Scientist: The target is a response regulator receiver domain-containing protein from Alphaproteobacteria: MPVTRKISIVDDDDSMRTSLMDLVRALGYDARGFASAEDFLAHGDAESFACMITDIQMPGMSGIDLKEHLTAQQCSLPVIMITARLEPGLEEKAFASGAMCFLKKPIESEILVGCLERALKS

The starting design is a 63-residue minibinder: MASAREFLRRYGRFVARGGSPEEIEALLRELAREAEGNPDGERLLRFLRRQYRYVERARRRRQ

Here is the predicted structure of the unmutated complex.
Amino acid sequence: MPVTRKISIVDDDDSMRTSLMDLVRALGYDARGFASAEDFLAHGDAESFACMITDIQMPGMSGIDLKEHLTAQQCSLPVIMITARLEPGLEEKAFASGAMCFLKKPIESEILVGCLERALKS
Amino acid sequence: MASAREFLRRYGRFVARGGSPEEIEALLRELAREAEGNPDGERLLRFLRRQYRYVERARRRRQ
């Protein structure tokens, strides 16, 4: 593959963000981390990424808010959402926003890899 | 080392069937040996160790 595809990692937890960047790089992709949804949007280059992995429950904009914002901007970036805590209706809201996958922490890595493969084959 | 995907599948199966902390630690040691000198393997090891610490911290709070 002549071009390494780049994955966006959006998570306010420094340890989790670094951990996900390590995983993505071990799988052969490039990774760029953002500490908030707002930081991702300020970067202004969402279409340069092949996929985004975002936490849902972040200070400020949630991962669902972020996905909805991207959809309103006509950005078709595939989004994988992760959450530390399940709440009633959260999974339904995530998929209604157009998320490709919804995962609970601690992350089941085989499920995340399958999600990435689906997102990147398009 | 086997591919990163194969190690992730092995780890996931151990966790899914409720593998003991001792079994998970043994698997992580096996990965560490296979990853020696391999940057992708070392990244995978860092990821799995961070996930494992998160799980173990939660388990200890319940005990």

How does it sit on the target?

Colleague: All the structures and binding changes here are computed predictions, not measurements. The binder leans mostly on its third helix. D40 and R43 rest on target A26, with R43 also reaching D22 and R25, while R46 and R50 form salt bridges with target D22. F47 lies against target S19 and L23, Q51 hydrogen-bonds to target S19 and the I107 backbone, and Y54 and V55 cover target P106. From the first helix, L8 meets target L23 and S109, and R5 touches target V113 and pairs with E117.

Scientist: How do F47W and R50H affect recognition of the target?

Colleague: Predicted recognition improves greatly, and this design becomes the parent for further mutations. The larger W47 keeps target S19 and L23, adds M16, L20, I107 and L112, and hydrogen-bonds to S109. H50 trades the salt bridge with target D22 for a hydrogen bond to S15, and Q51 loses its bond to target S19. Tryptophan plausibly suits a hydrophobic patch with a polar rim, though the two mutations share the credit.

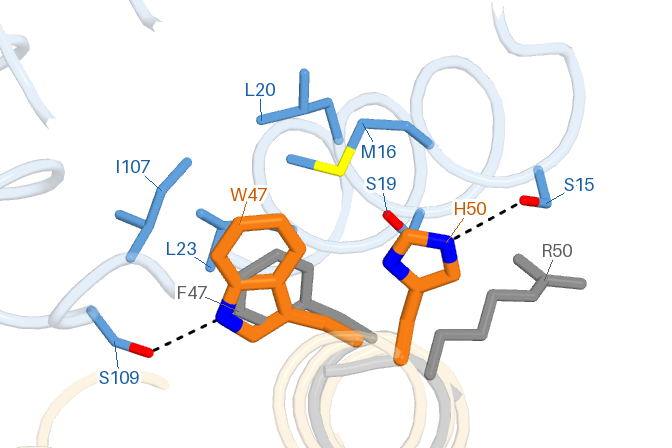
F47W and R50H, with old side chains gray, new ones orange, and target residues including S15, L23 and S109 blue. Only one of the repeated predictions is pictured each time, with dashes for its possible hydrogen bonds; the description keeps to bonds found in a majority of the models.

Scientist: Would you expect R46Y with H50Y to loosen the binder's hold?

Colleague: Yes, the modelled hold loosens sharply, so the parent stays. Y46 lies against target T18, S19 and D22 but cannot replace arginine's salt bridge. Y50 keeps histidine's packing partners while its hydrogen bond moves from target S15 to D13. Leaving the acidic target D22 without that charge partner may be part of the cost.

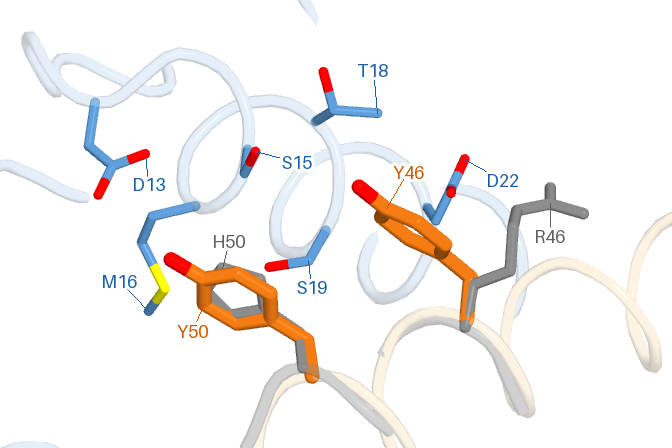
R46Y and H50Y beside target D13, S15, S19 and D22.

Scientist: Is A4I with V15A likely to strengthen binding?

Colleague: No, it is predicted to weaken it. Both are in the first helix. I4 only grazes target A26 and L27, as alanine does, while A15 gives up valine's contacts with target P106 and E108. Binder L44 also loses target A26, and W47 loses target M16, so the design seems to shed packing for nothing in return.

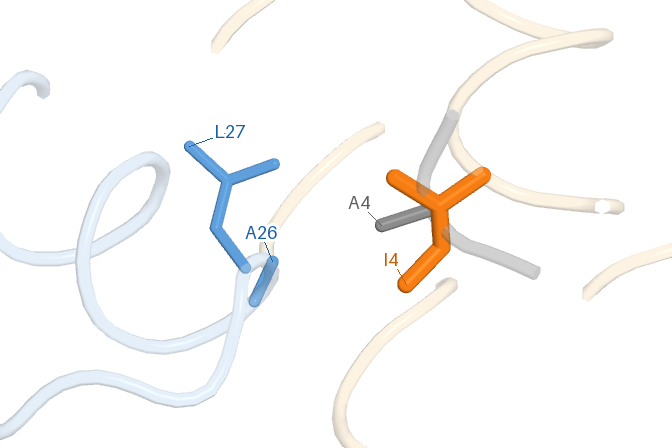
A4I beside target A26 and L27.

Scientist: Could you help me understand what R13A and D40N do to recognition?

Colleague: Recognition is predicted to suffer, and the contacts don't explain why. Binder position 13, in the first helix, has no stable contact with the target before or after, and N40 rests on target A26 just as aspartate does.

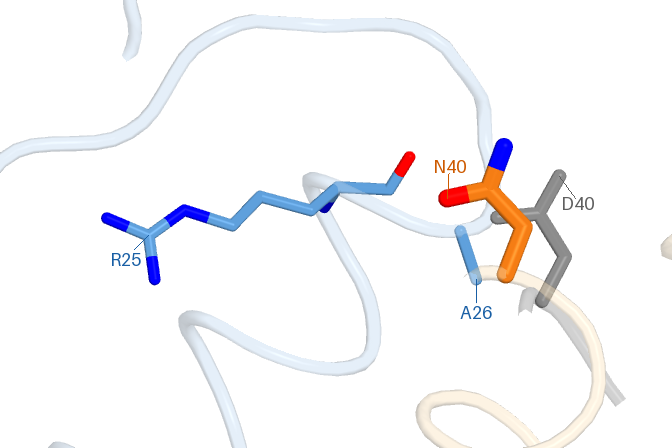
D40N beside target R25 and A26.

Scientist: Would L44V and Y54E loosen the hold?

Colleague: No, the computed hold tightens, and this is the new parent. The smaller V44 only brushes target A26, where leucine packs against it. E54 keeps target P106 but loses tyrosine's contact with K105, and binder R5 shifts from target V113 to L27. Reduced contact is no obvious reason for a gain. A negative charge near target K105 might help, but no salt bridge appears, and either mutation could be responsible.

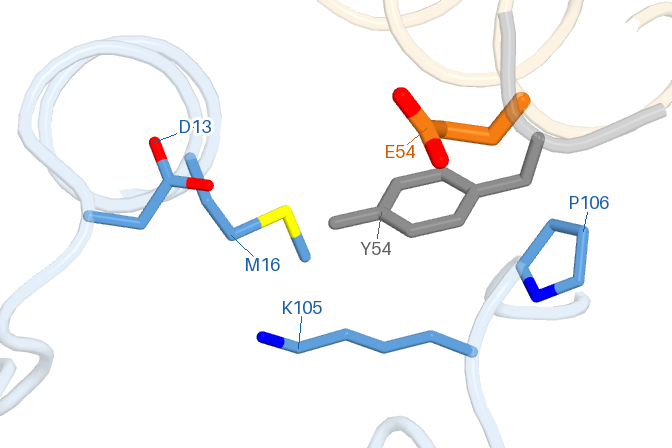
Y54E with target D13, M16, K105 and P106.

Scientist: Are D40N and G41L likely to strengthen binding?

Colleague: No, they are predicted to be about neutral, and neither is kept. N40 still sits on target A26, and binder R5 regains target V113. L41, like the glycine it replaces in the third helix, finds no lasting partner on the target, so its added hydrophobic surface seems to go unused there.

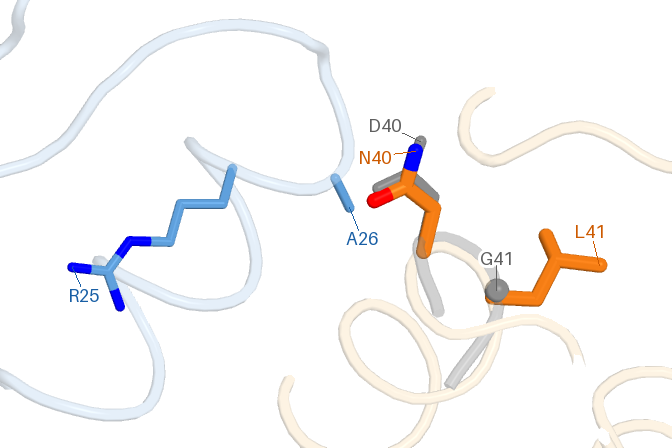
D40N and G41L with target R25 and A26.

Scientist: What happens to recognition with V44L and W47Y?

Colleague: It declines in the prediction. Y47 keeps the hydrogen bond to target S109 and contact with S19 and L23, but loses M16, L20, I107 and L112. L44 only skims target L23 and A26. Binder A4 and R43 also lose target A26, and R5 moves from target L27 back to V113. That hydrogen bond may not be enough without tryptophan's broad ring, though V44L could contribute too.

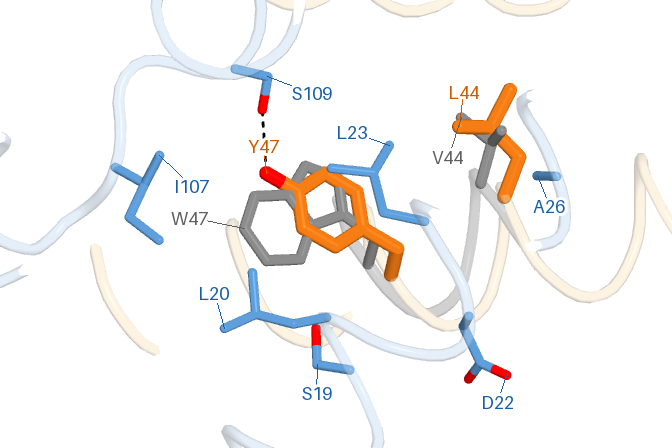
V44L and W47Y among target L20, L23, A26, I107 and S109.

Scientist: Do you expect N38H with D40N to loosen the hold?

Colleague: No, the predicted hold is essentially unchanged, and the parent stays. Binder position 38 is in a loop and doesn't engage the target as either residue. N40 keeps target A26, and R5 picks up target V113. With D40N in two neutral designs, its charge looks dispensable. That casts suspicion on R13A for the earlier loss, although the parent there is different.

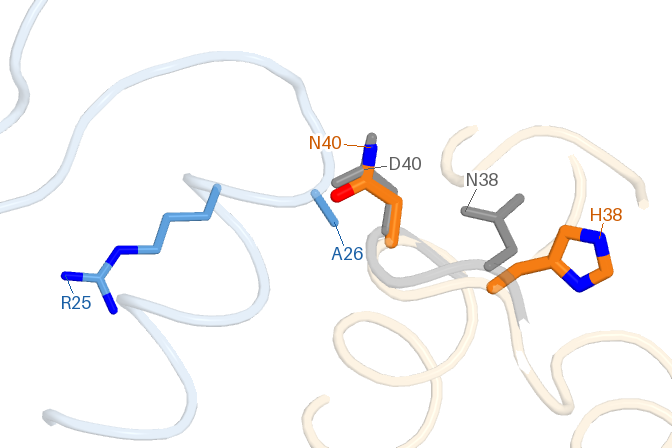
N38H and D40N with target R25 and A26.

Scientist: Is binding likely to be stronger with R46Y and W47V?

Colleague: No, it is predicted to be much weaker. The binder can't be placed reliably, so its new contacts are unknown. Tyrosine lacks the charge that pairs with target D22, and valine is probably too short to span the hydrophobic patch beneath W47.

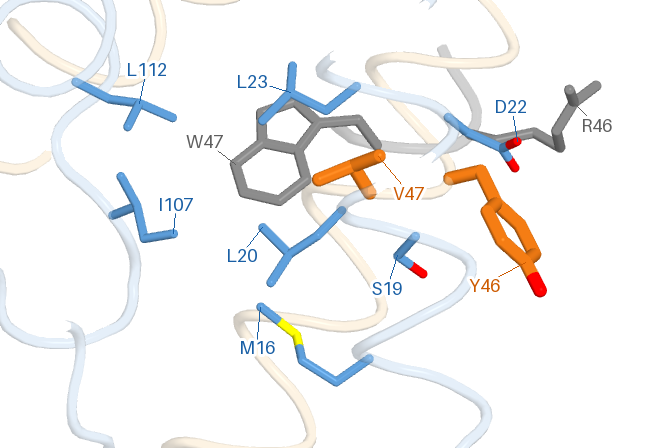
R46Y and W47V with target M16, L20, D22 and L23.

Scientist: How does recognition fare when W47V comes with Q51I?

Colleague: It suffers badly in the prediction, and the binding arrangement is uncertain. In the parent, W47 hydrogen-bonds to target S109 and Q51 to the target I107 backbone. Neither new side chain can make such a bond, which suggests that hydrophobicity alone doesn't satisfy this part of the target.

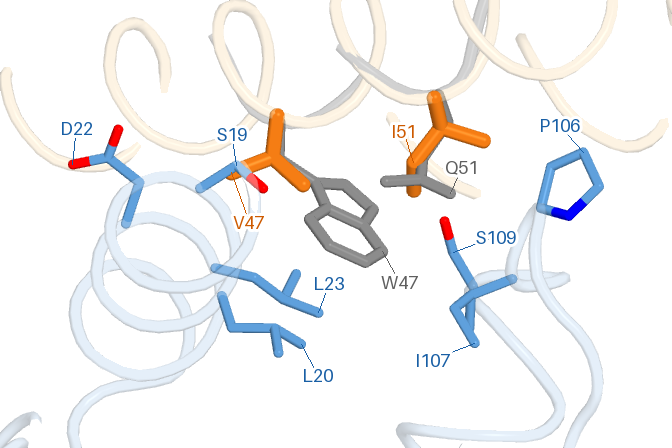
W47V and Q51I laid onto the parent's pose, near target L23, I107 and S109.

Scientist: Would W47Y together with H50L loosen the hold?

Colleague: Yes, the modelled hold loosens. Y47 again bonds to target S109 while missing M16, L20, I107 and L112. L50 covers target S15, M16 and S19 as histidine does, but can't hydrogen-bond to S15, and binder R46 loses its packing against target D22. Both the reduced packing and the missing bond could matter.

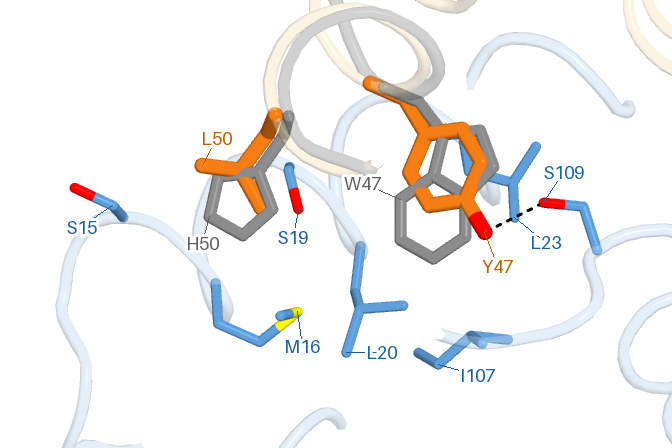
W47Y and H50L near target S15, M16, L23 and S109.

Scientist: Are W47H and Q51F likely to strengthen binding?

Colleague: No, expected binding falls steeply. H47 hydrogen-bonds to target S19 and S109, but of tryptophan's hydrophobic partners it keeps only L23. F51 rests against target I107 without glutamine's bond to the backbone, and binder L8 loses target S109. The added polar contacts apparently can't make up for these losses.

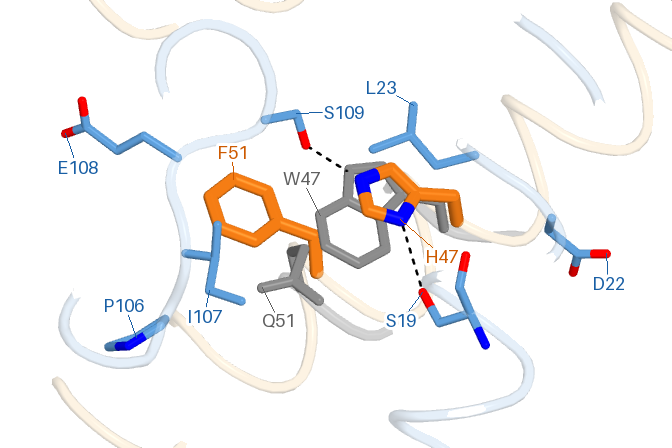
W47H and Q51F near target S19, L23, I107 and S109.

Scientist: I wonder what D40V and W47L do to recognition.

Colleague: Predicted recognition is far poorer, with no dependable placement of the binder. In the parent, D40 touches only target A26, while W47 reaches from target M16 across to L112. Leucine is hydrophobic but smaller, and its side chain has no hydrogen-bond donor. I suspect that matters, though D40V isn't ruled out.

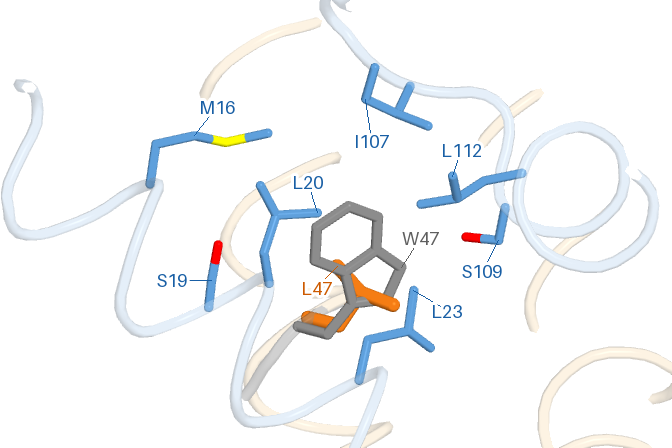
W47L laid onto the parent's pose, among target M16, L20, L23, I107 and L112.

Scientist: Would you expect a looser hold from V44R and R46E?

Colleague: Yes, a far looser one is predicted, and the pose is too uncertain to read contacts from. R46E puts a negative charge where the parent pairs with target D22, so repulsion is plausible. V44R puts a long, charged side chain where valine just brushes target A26, and it may fit poorly.

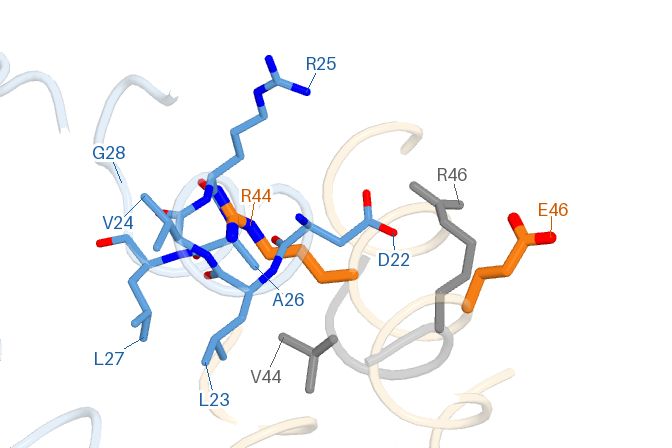
V44R and R46E laid onto the parent's pose, near target D22, L23 and A26.

Scientist: Is V44F with E54R likely to strengthen binding?

Colleague: No, computed binding is much weaker, and no trustworthy pose emerges. Phenylalanine adds bulk where valine sits by target A26, and arginine reverses the charge at the position resting on target P106. Crowding or repulsion from target K105 could be involved, but both are guesses.

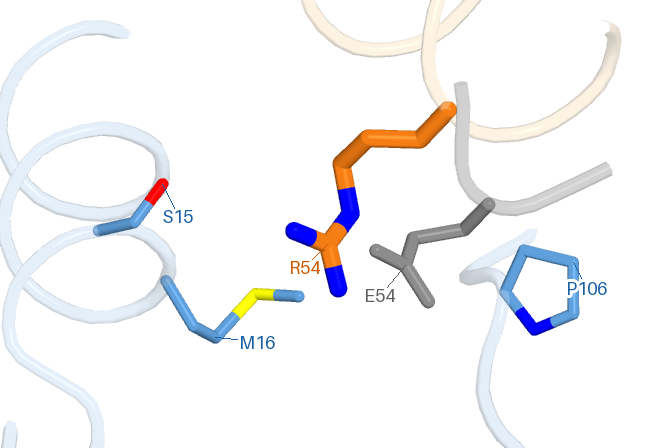
E54R with target S15, M16 and P106.

Scientist: What is the effect of L8Y and V44F on recognition?

Colleague: It drops a long way in the prediction. Y8 keeps target S109 but leaves L23 for E110 and V113, while F44 now contacts target L23. Binder R13 gains a salt bridge with target E110, and R5 swaps target L27 for a hydrogen bond to Y29. These contacts don't readily explain the loss; perhaps the two larger rings disturb how the helices sit together.

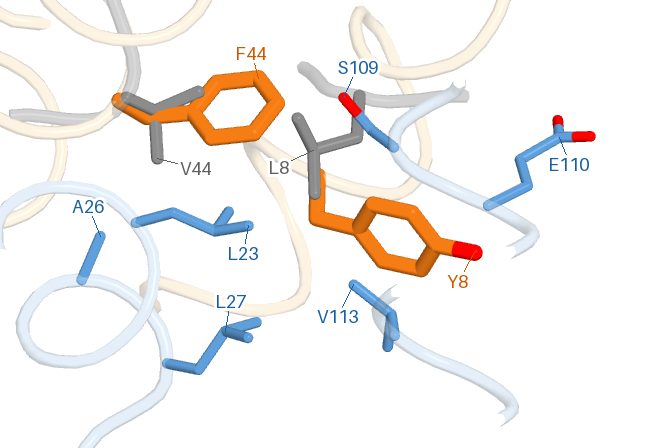
L8Y and V44F near target L23, A26, E110 and V113.

Scientist: Would R5S and W47M loosen the hold?

Colleague: Yes, the predicted hold is far weaker, and the binder's position is unresolved. Serine can't reproduce arginine's salt bridge with target E117. Methionine is flexible and hydrophobic, but lacks tryptophan's flat ring and its donor for target S109. Either loss could contribute.

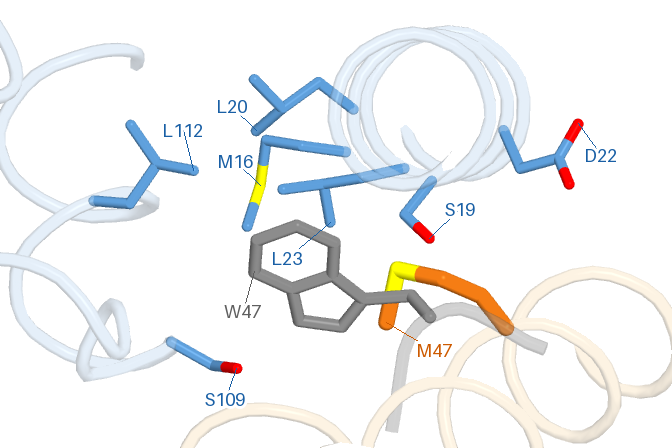
W47M among target M16, L20, L23, S109 and L112.

Scientist: Which design comes out best overall?

Colleague: The one carrying L44V, F47W, R50H and Y54E, which has a confidently modelled interface and is predicted to bind far better than the start: MASAREFLRRYGRFVARGGSPEEIEALLRELAREAEGNPDGERVLRWLRHQYREVERARRRRQ

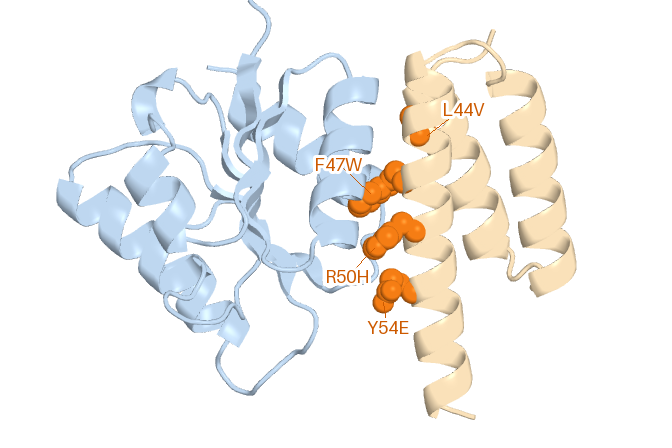
The whole final complex, with the target pale blue, the binder pale orange, and the side chains changed by L44V, F47W, R50H and Y54E as orange spheres.

Scientist: So what does this target want from a binder?

Colleague: The predictions favor tryptophan at binder position 47, covering target M16, L20, L23, I107 and L112 while hydrogen-bonding to S109. Every design that replaces it does worse, with the tyrosine designs losing least. Around it, they favor a positive R46 for target D22, and hydrogen-bonding side chains in H50 for target S15 and Q51 for the target I107 backbone. The best design also keeps L8 against target L23, R5 paired with target E117, and R43 over target D22, R25 and A26. It combines a small V44 with an acidic E54 beside target P106, while positions 38, 40 and 41 appear to tolerate some change.

Because the mutations come in pairs, each single-position preference is an inference. Taken together, the predictions argue against smaller side chains at binder position 47, bulky ones at 44, loss of the positive charge at 46, and purely hydrophobic replacements at 50 and 51.